The target is phosphoenolpyruvate--glycerone phosphotransferase from the Terrabacteria group.

Target sequence: MIGLAIISHSEKLAEGAAELTREMAQDVPVSFAGGTVDGRLGSSLEKIICAIESVYSDDGVIILFDLGSSVMTAEVAIENMEEYKRSKIHIVDAPLVEGAIVAAIEISSGKSIQEVLDTLKAYKLNKY

Starting binder: SLSAGEQERRHKRLAPIFAGLPDRMKAFEAQGDFAEKRKVRDELLARIRKNPESFRAHMKKRIAAQQ

Predicted starting complex, target first:
Amino acid sequence: MIGLAIISHSEKLAEGAAELTREMAQDVPVSFAGGTVDGRLGSSLEKIICAIESVYSDDGVIILFDLGSSVMTAEVAIENMEEYKRSKIHIVDAPLVEGAIVAAIEISSGKSIQEVLDTLKAYKLNKY
Amino acid sequence: SLSAGEQERRHKRLAPIFAGLPDRMKAFEAQGDFAEKRKVRDELLARIRKNPESFRAHMKKRIAAQQ
């Protein structure tokens, strides 16, 4: 099953978005990462790597993010993955909360990774 | 006199000349300015891609330290 990773500068924001998303699609693997390792506003390579790995499968992972600096950290985090896994990990420029809910509902309905990505293109924000 | 932030910015400009992967990662993580962070990211990614096993070994140690 396609996994979702929700990335934010705020741990509370990432956790809340994941909670809402899981409520809307209870069967979808959803993880989150936010804040520094000591819980302040920022991002953590460790947290992002662990969040991606916790939902990774051969069906792939969709990463949603709040801000452009979060995506830069996620790009570095993806380099921790084996080469064959990296092609299955997709950072998507869509609204964090609305994009996560839409993606989760589409994944739960059995859509392919490409179908979900195509749907999310309609929501693009150019955050970075 | 230089502020703490100005002293740190000067130090970071010189450090990549002599620094290995862990120091470059610290510079990336500490950079708060978006345009400068993009430049540091590009340099960091180029170094990681030349030796990805070094990066993965470093991150394995950092993740283990969080336990």

All structures and binding outcomes here are computed predictions, with no measurements behind them.

## Mutant 1

Q: What does R41V do in the binder's second helix?

A: It is predicted to bind worse than the starting design, which remains the current lead. Valine still touches target M72 but loses arginine's salt bridge to target E75, a likely cost. The pose also shifts, and the first helix loses contacts.

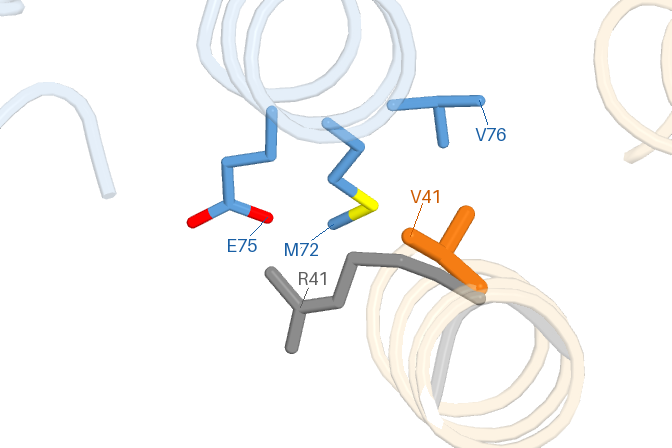
R41V beside target M72, E75 and V76, with the old side chain gray, the new one orange and target residues blue. In every panel, a dashed line is a polar contact in that particular model; the discussion ignores those that don't recur across predictions.

## Mutant 2

Q: How does F34E/F55Y fare?

A: Predicted binding is greatly reduced, and both edits are dropped. Binder F34 lay against target G68, S69 and M72, and F55 against target V76, E79 and N80. Added polarity may suit these patches poorly, but the mutant cannot be placed reliably, so its contacts are unknown.

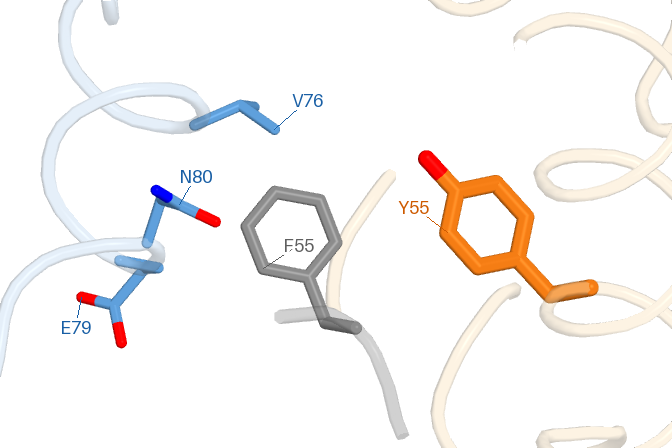
F55Y laid onto the earlier pose, near target V76, E79 and N80.

## Mutant 3

Q: What comes of P22V/K26Q in the first helix?

A: This mutant is predicted to bind far better and becomes the current lead. Neither old residue had a stable target contact. Now V22 meets target L45, while Q26 lies against target S43 and S44 and hydrogen-bonds to the backbone of S43 and L45. Binder M25 takes over target M72 and T73 from F28. Removing proline may also steady the helix, but neither edit can be credited alone.

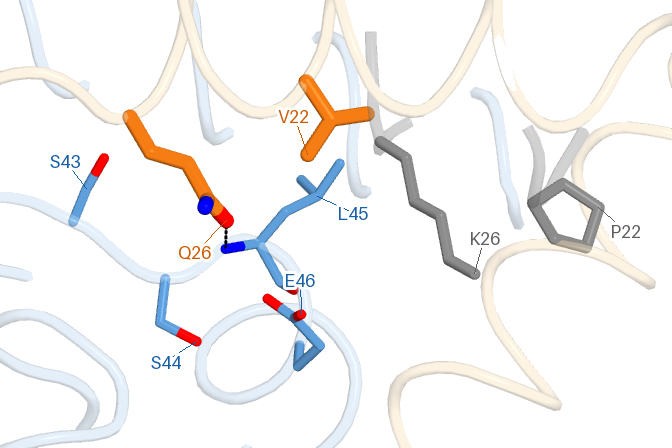
P22V/K26Q near target S43, S44, L45 and E46, with the old binder laid onto the new pose.

## Mutant 4

Q: What about F55H/I63V in the third helix?

A: The pair is predicted to be very harmful and is discarded. H55 hydrogen-bonds to target N80 but gives up phenylalanine's contact with target V76. The shorter V63 keeps target E46 and C50 but misses I49. Lost hydrophobic contact at either site could be responsible.

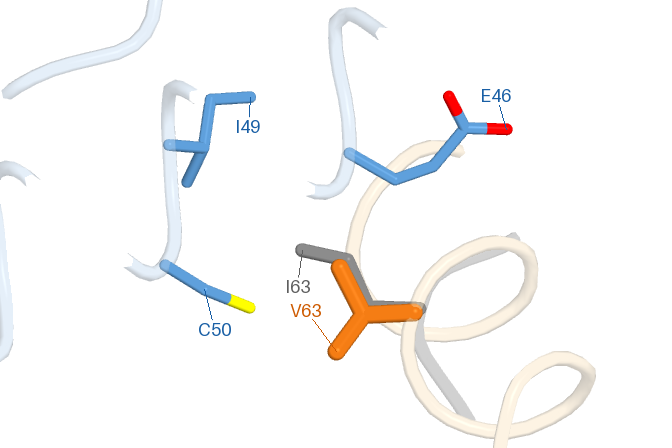
I63V beside target E46, I49 and C50.

## Mutant 5

Q: Does K37L in the second helix make a difference?

A: Predicted binding is improved, and L37 joins the current lead. Lysine touched target M72 and hydrogen-bonded to the backbone of target S69. Leucine keeps only M72, whose nonpolar side chain plausibly prefers an uncharged neighbour. Binder E29 also gains a hydrogen bond to target T73.

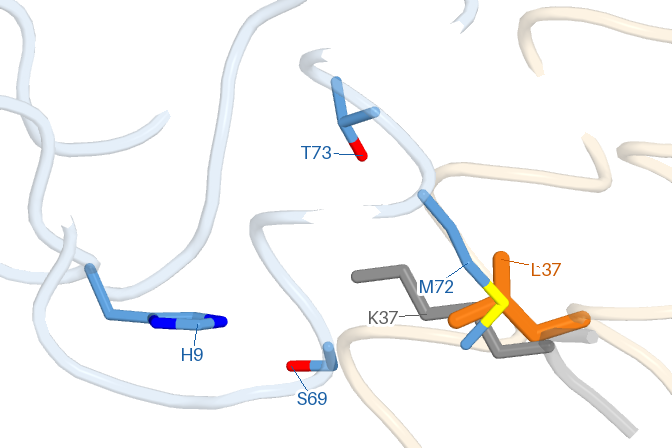
K37L with target H9, S69, M72 and T73.

## Mutant 6

Q: What follows from R41W/I48S in the same helix?

A: It is predicted to bind much worse, so the current lead stands. W41 contacts target M72 and E75 and hydrogen-bonds to the M72 backbone, but forms no salt bridge. Serine only grazes target E79, where I48 rested. Either loss may matter.

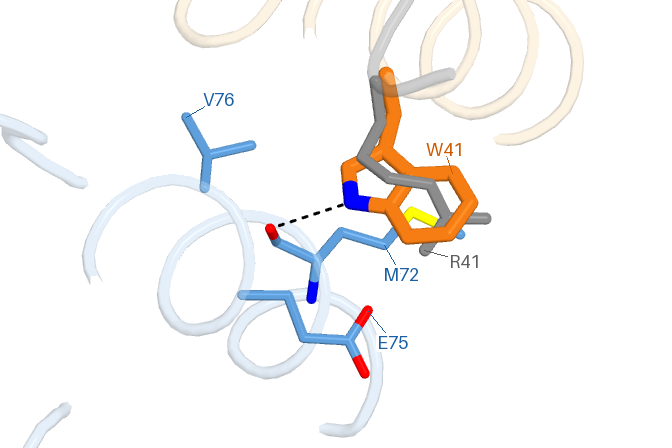
R41W beside target M72, E75 and V76.

## Mutant 7

Q: How does the binder respond to E29Y/R38M, in its first and second helices?

A: The edits are predicted to be severely damaging and are not kept. E29 hydrogen-bonded to target H9, S43, S69 and T73. In a different pose, Y29 instead meets target D66, P95, L96 and L125. Position 38 makes only glancing contact before and after, suggesting that E29's polar network helped hold the earlier pose, though neither edit is tested alone.

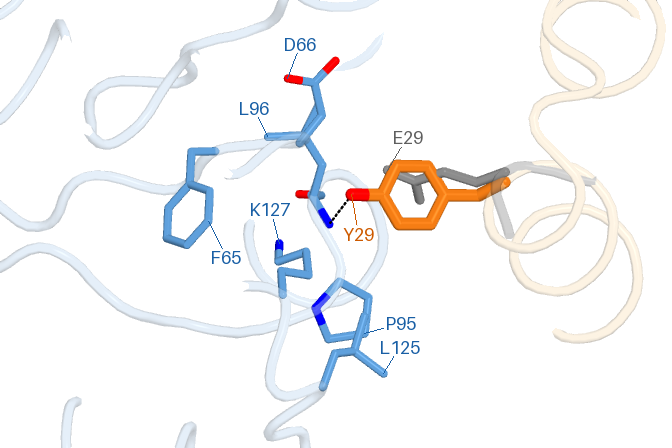
E29Y near target D66, P95, L96 and L125, with the old binder laid onto the new pose.

## Mutant 8

Q: What happens with the third-helix neighbours F55V/R56Y?

A: Predicted binding is sharply reduced, and the current lead stays. V55 loses target V76 and scarcely reaches target N80. Y56 keeps arginine's contacts with target N80 and E82 and removes a like charge near target R86. Any relief from that may be outweighed by shrinking position 55.

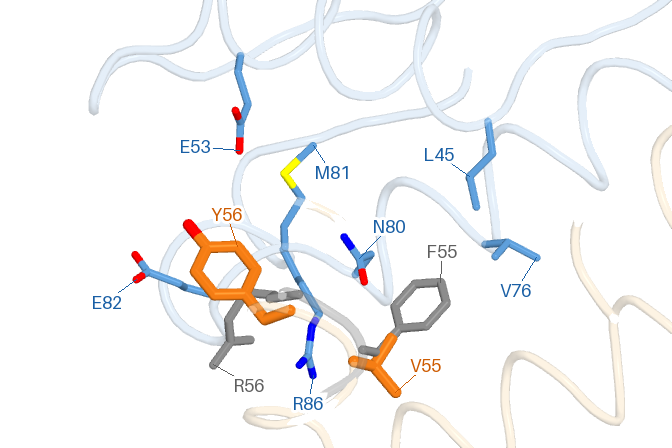
F55V/R56Y with target residues including V76, N80, E82 and R86.

## Mutant 9

Q: What is the effect of Q26D/R62L, in the first and third helices?

A: This pair is predicted to be very harmful and is set aside. D26 loses glutamine's hydrogen bond to the backbone of target L45 and brings negative charge near target E46. L62 still touches E46, without arginine's salt bridge. The missing polar bonds are plausible causes.

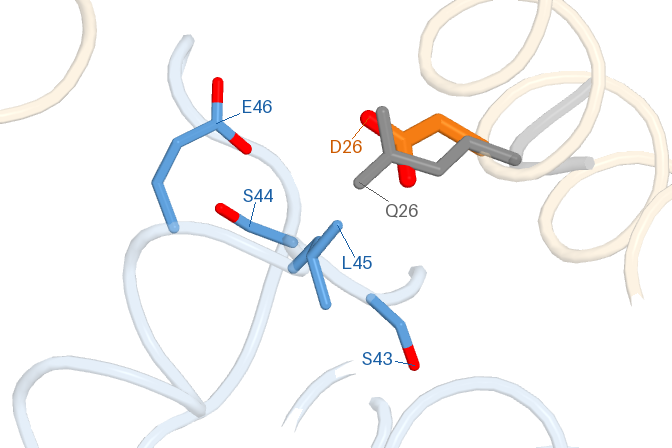
Q26D near target S43, S44, L45 and E46.

## Mutant 10

Q: And R49H/I63H, in the second and third helices?

A: Predicted binding is greatly reduced, so neither histidine is retained. At position 49, a hydrogen bond replaces the salt bridge to target E79. H63 keeps target C50 but loses E46 and I49. Histidine may be a poor substitute for a full positive charge, a hydrophobic side chain, or both.

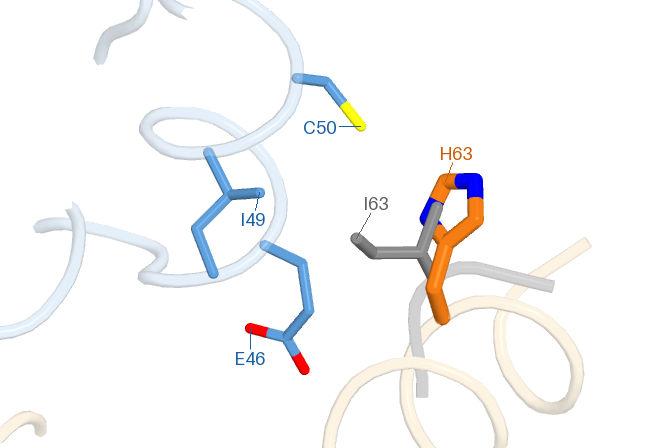
I63H beside target E46, I49 and C50.

## Mutant 11

Q: What does the charge reversal R47E do?

A: It is predicted to be harmless but brings no clear gain, so the current lead keeps R47. Neither side chain at this second-helix position consistently touches the target, which probably explains the indifference.

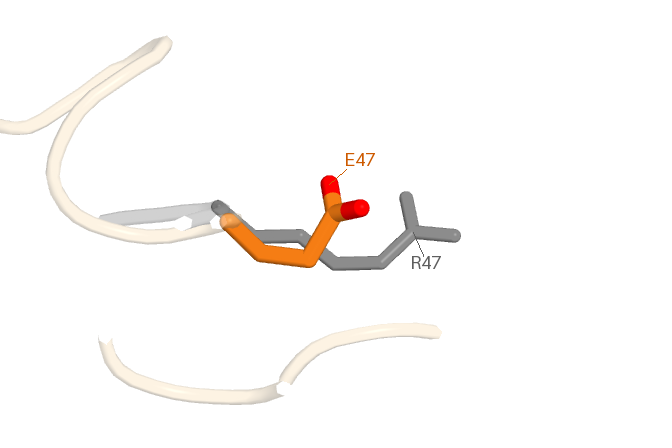
R47E, with no target residue close enough to be drawn.

## Mutant 12

Q: How does I48V/F55W compare with the current lead?

A: It is predicted to bind worse and is dropped. W55 keeps target V76 and N80, adding contact with target L45 and a hydrogen bond to N80, while V48 nearly loses target E79. The shortened residue 48 or tryptophan's bulk could be the cost; the contacts do not settle which.

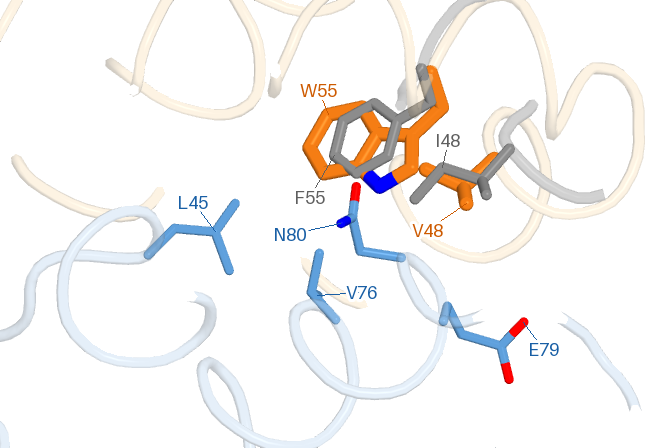
I48V/F55W with target L45, V76, E79 and N80.

## Mutant 13

Q: What does L37M/R47E bring to the second helix?

A: The pair is predicted to be advantageous, and both edits enter the current lead. Since R47E alone made no clear difference, L37M probably supplies the gain. Like leucine, methionine touches target M72, and its flexibility may allow a better fit. Binder E29 meanwhile trades its hydrogen bond to target T73 for one to the backbone of target S43.

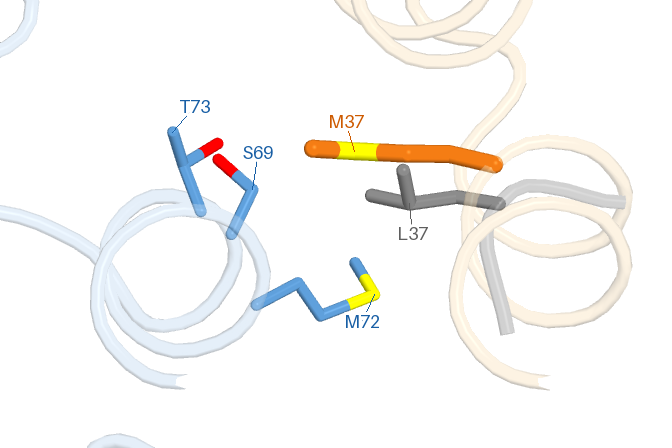
L37M beside target S69, M72 and T73.

## Mutant 14

Q: How does Q26E/Q66L turn out?

A: Predicted binding is essentially unchanged, and both glutamines stay. E26 sits near the like charge of target E46 but, unlike aspartate, preserves the hydrogen bond to target L45's backbone. Reach may therefore matter more than charge here. In the third helix, L66 keeps target V37 and E46 while losing a hydrogen bond to E46.

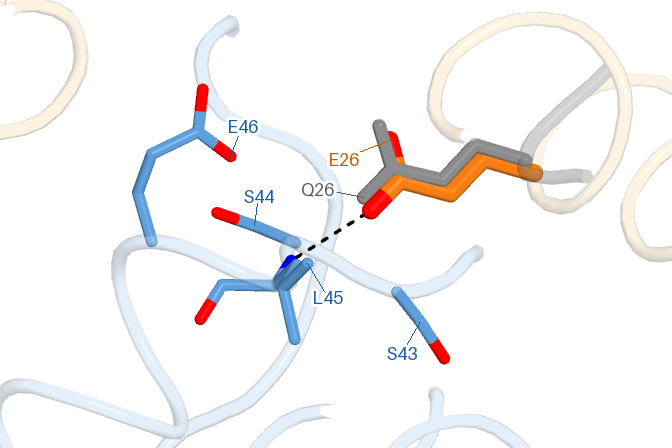
Q26E near target S43, S44, L45 and E46.

## Mutant 15

Q: What results from R38Y/I48R in the second helix?

A: The mutant is predicted to bind far worse and is rejected. Y38 touches target M72, as arginine did. R48 gains a salt bridge to target E79, but binder R49 loses its own, and the new charge lies near target R86. The pair may merely relocate a salt bridge while adding repulsion.

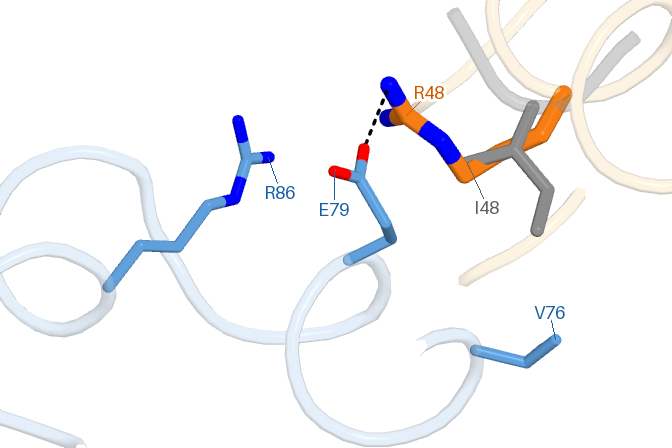
I48R with target V76, E79 and R86.

## Mutant 16

Q: What does R41H do?

A: It is predicted to be tolerated, without displacing the current lead. Histidine replaces the salt bridge to target E75 with a hydrogen bond, keeps touching target M72 and bonds to its backbone. Valine and tryptophan made no polar bond to E75, so such a bond may matter more than a full charge.

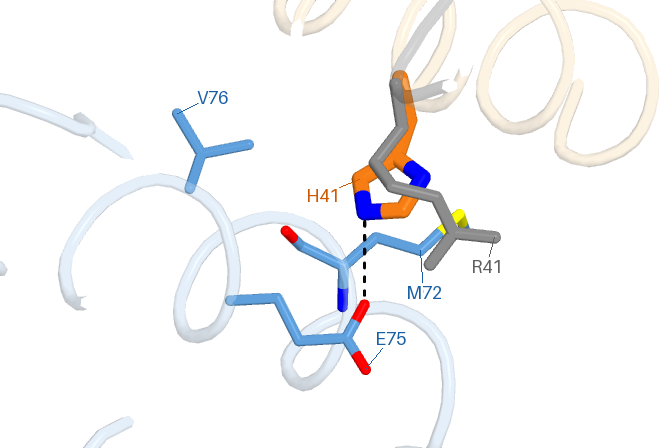
R41H beside target M72, E75 and V76.

## Mutant 17

Q: What about the binder edits V22I/L45M?

A: Predicted binding is about the same, and neither is adopted. I22 touches target L45, as valine did. In the second helix, M45 keeps leucine's contacts with target V76 and E79 and adds E75. Both sites seem to accept a similar hydrophobic residue.

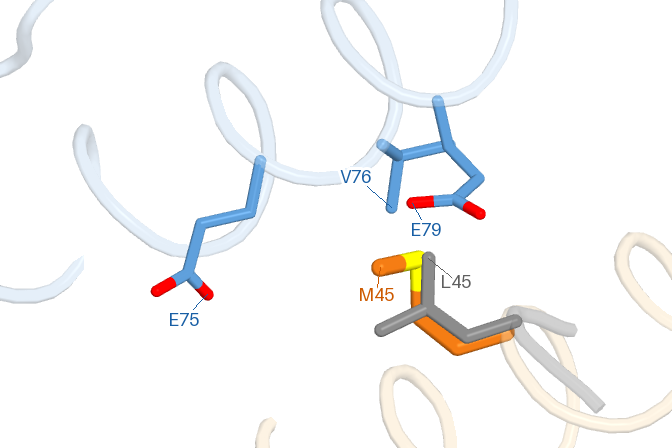
Binder L45M near target E75, V76 and E79.

## What the target wants

The best design overall carries P22V/K26Q/K37M/R47E and is predicted to bind far better than the start, with a confidently modelled interface.

Final binder: SLSAGEQERRHKRLAPIFAGLVDRMQAFEAQGDFAEMRKVRDELLAEIRKNPESFRAHMKKRIAAQQ

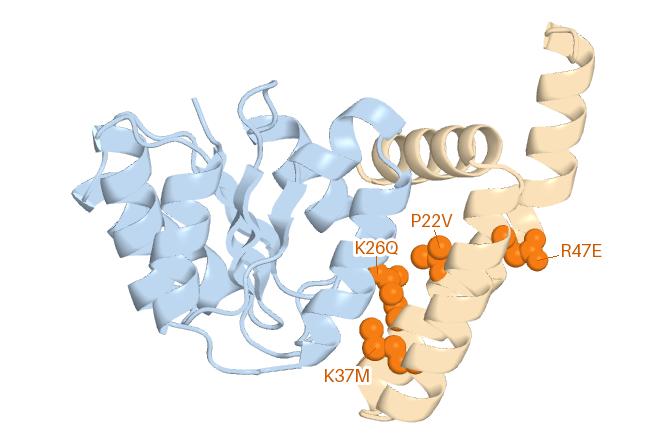
The final complex, with the target pale blue, the binder pale orange and side chains that differ from the start as orange spheres.

In the binder's first helix, the predictions favor valine or isoleucine at 22 against target L45, and a side chain at 26 long enough to hydrogen-bond to that residue's backbone. They also favor keeping E29 by target H9 and S43.

In the second helix, they favor a nonpolar residue at 37 against target M72, with methionine the best tried, and arginine or histidine at 41 to bond with target E75. Leucine or methionine at 45 covers target V76, while I48 and R49 engage target E79. Position 47 accepts either charge.

In the third helix, they favor F55 against target V76 and N80, I63 against target I49 and C50, and R62 paired with target E46.

The predictions argue against shrinking binder I48, F55 or I63, making those residues or F34 more polar, disrupting E29's hydrogen bonds, or weakening the polar pairings with target E46, E75 and E79. Most of these warnings come from paired edits, so the share of each position remains uncertain.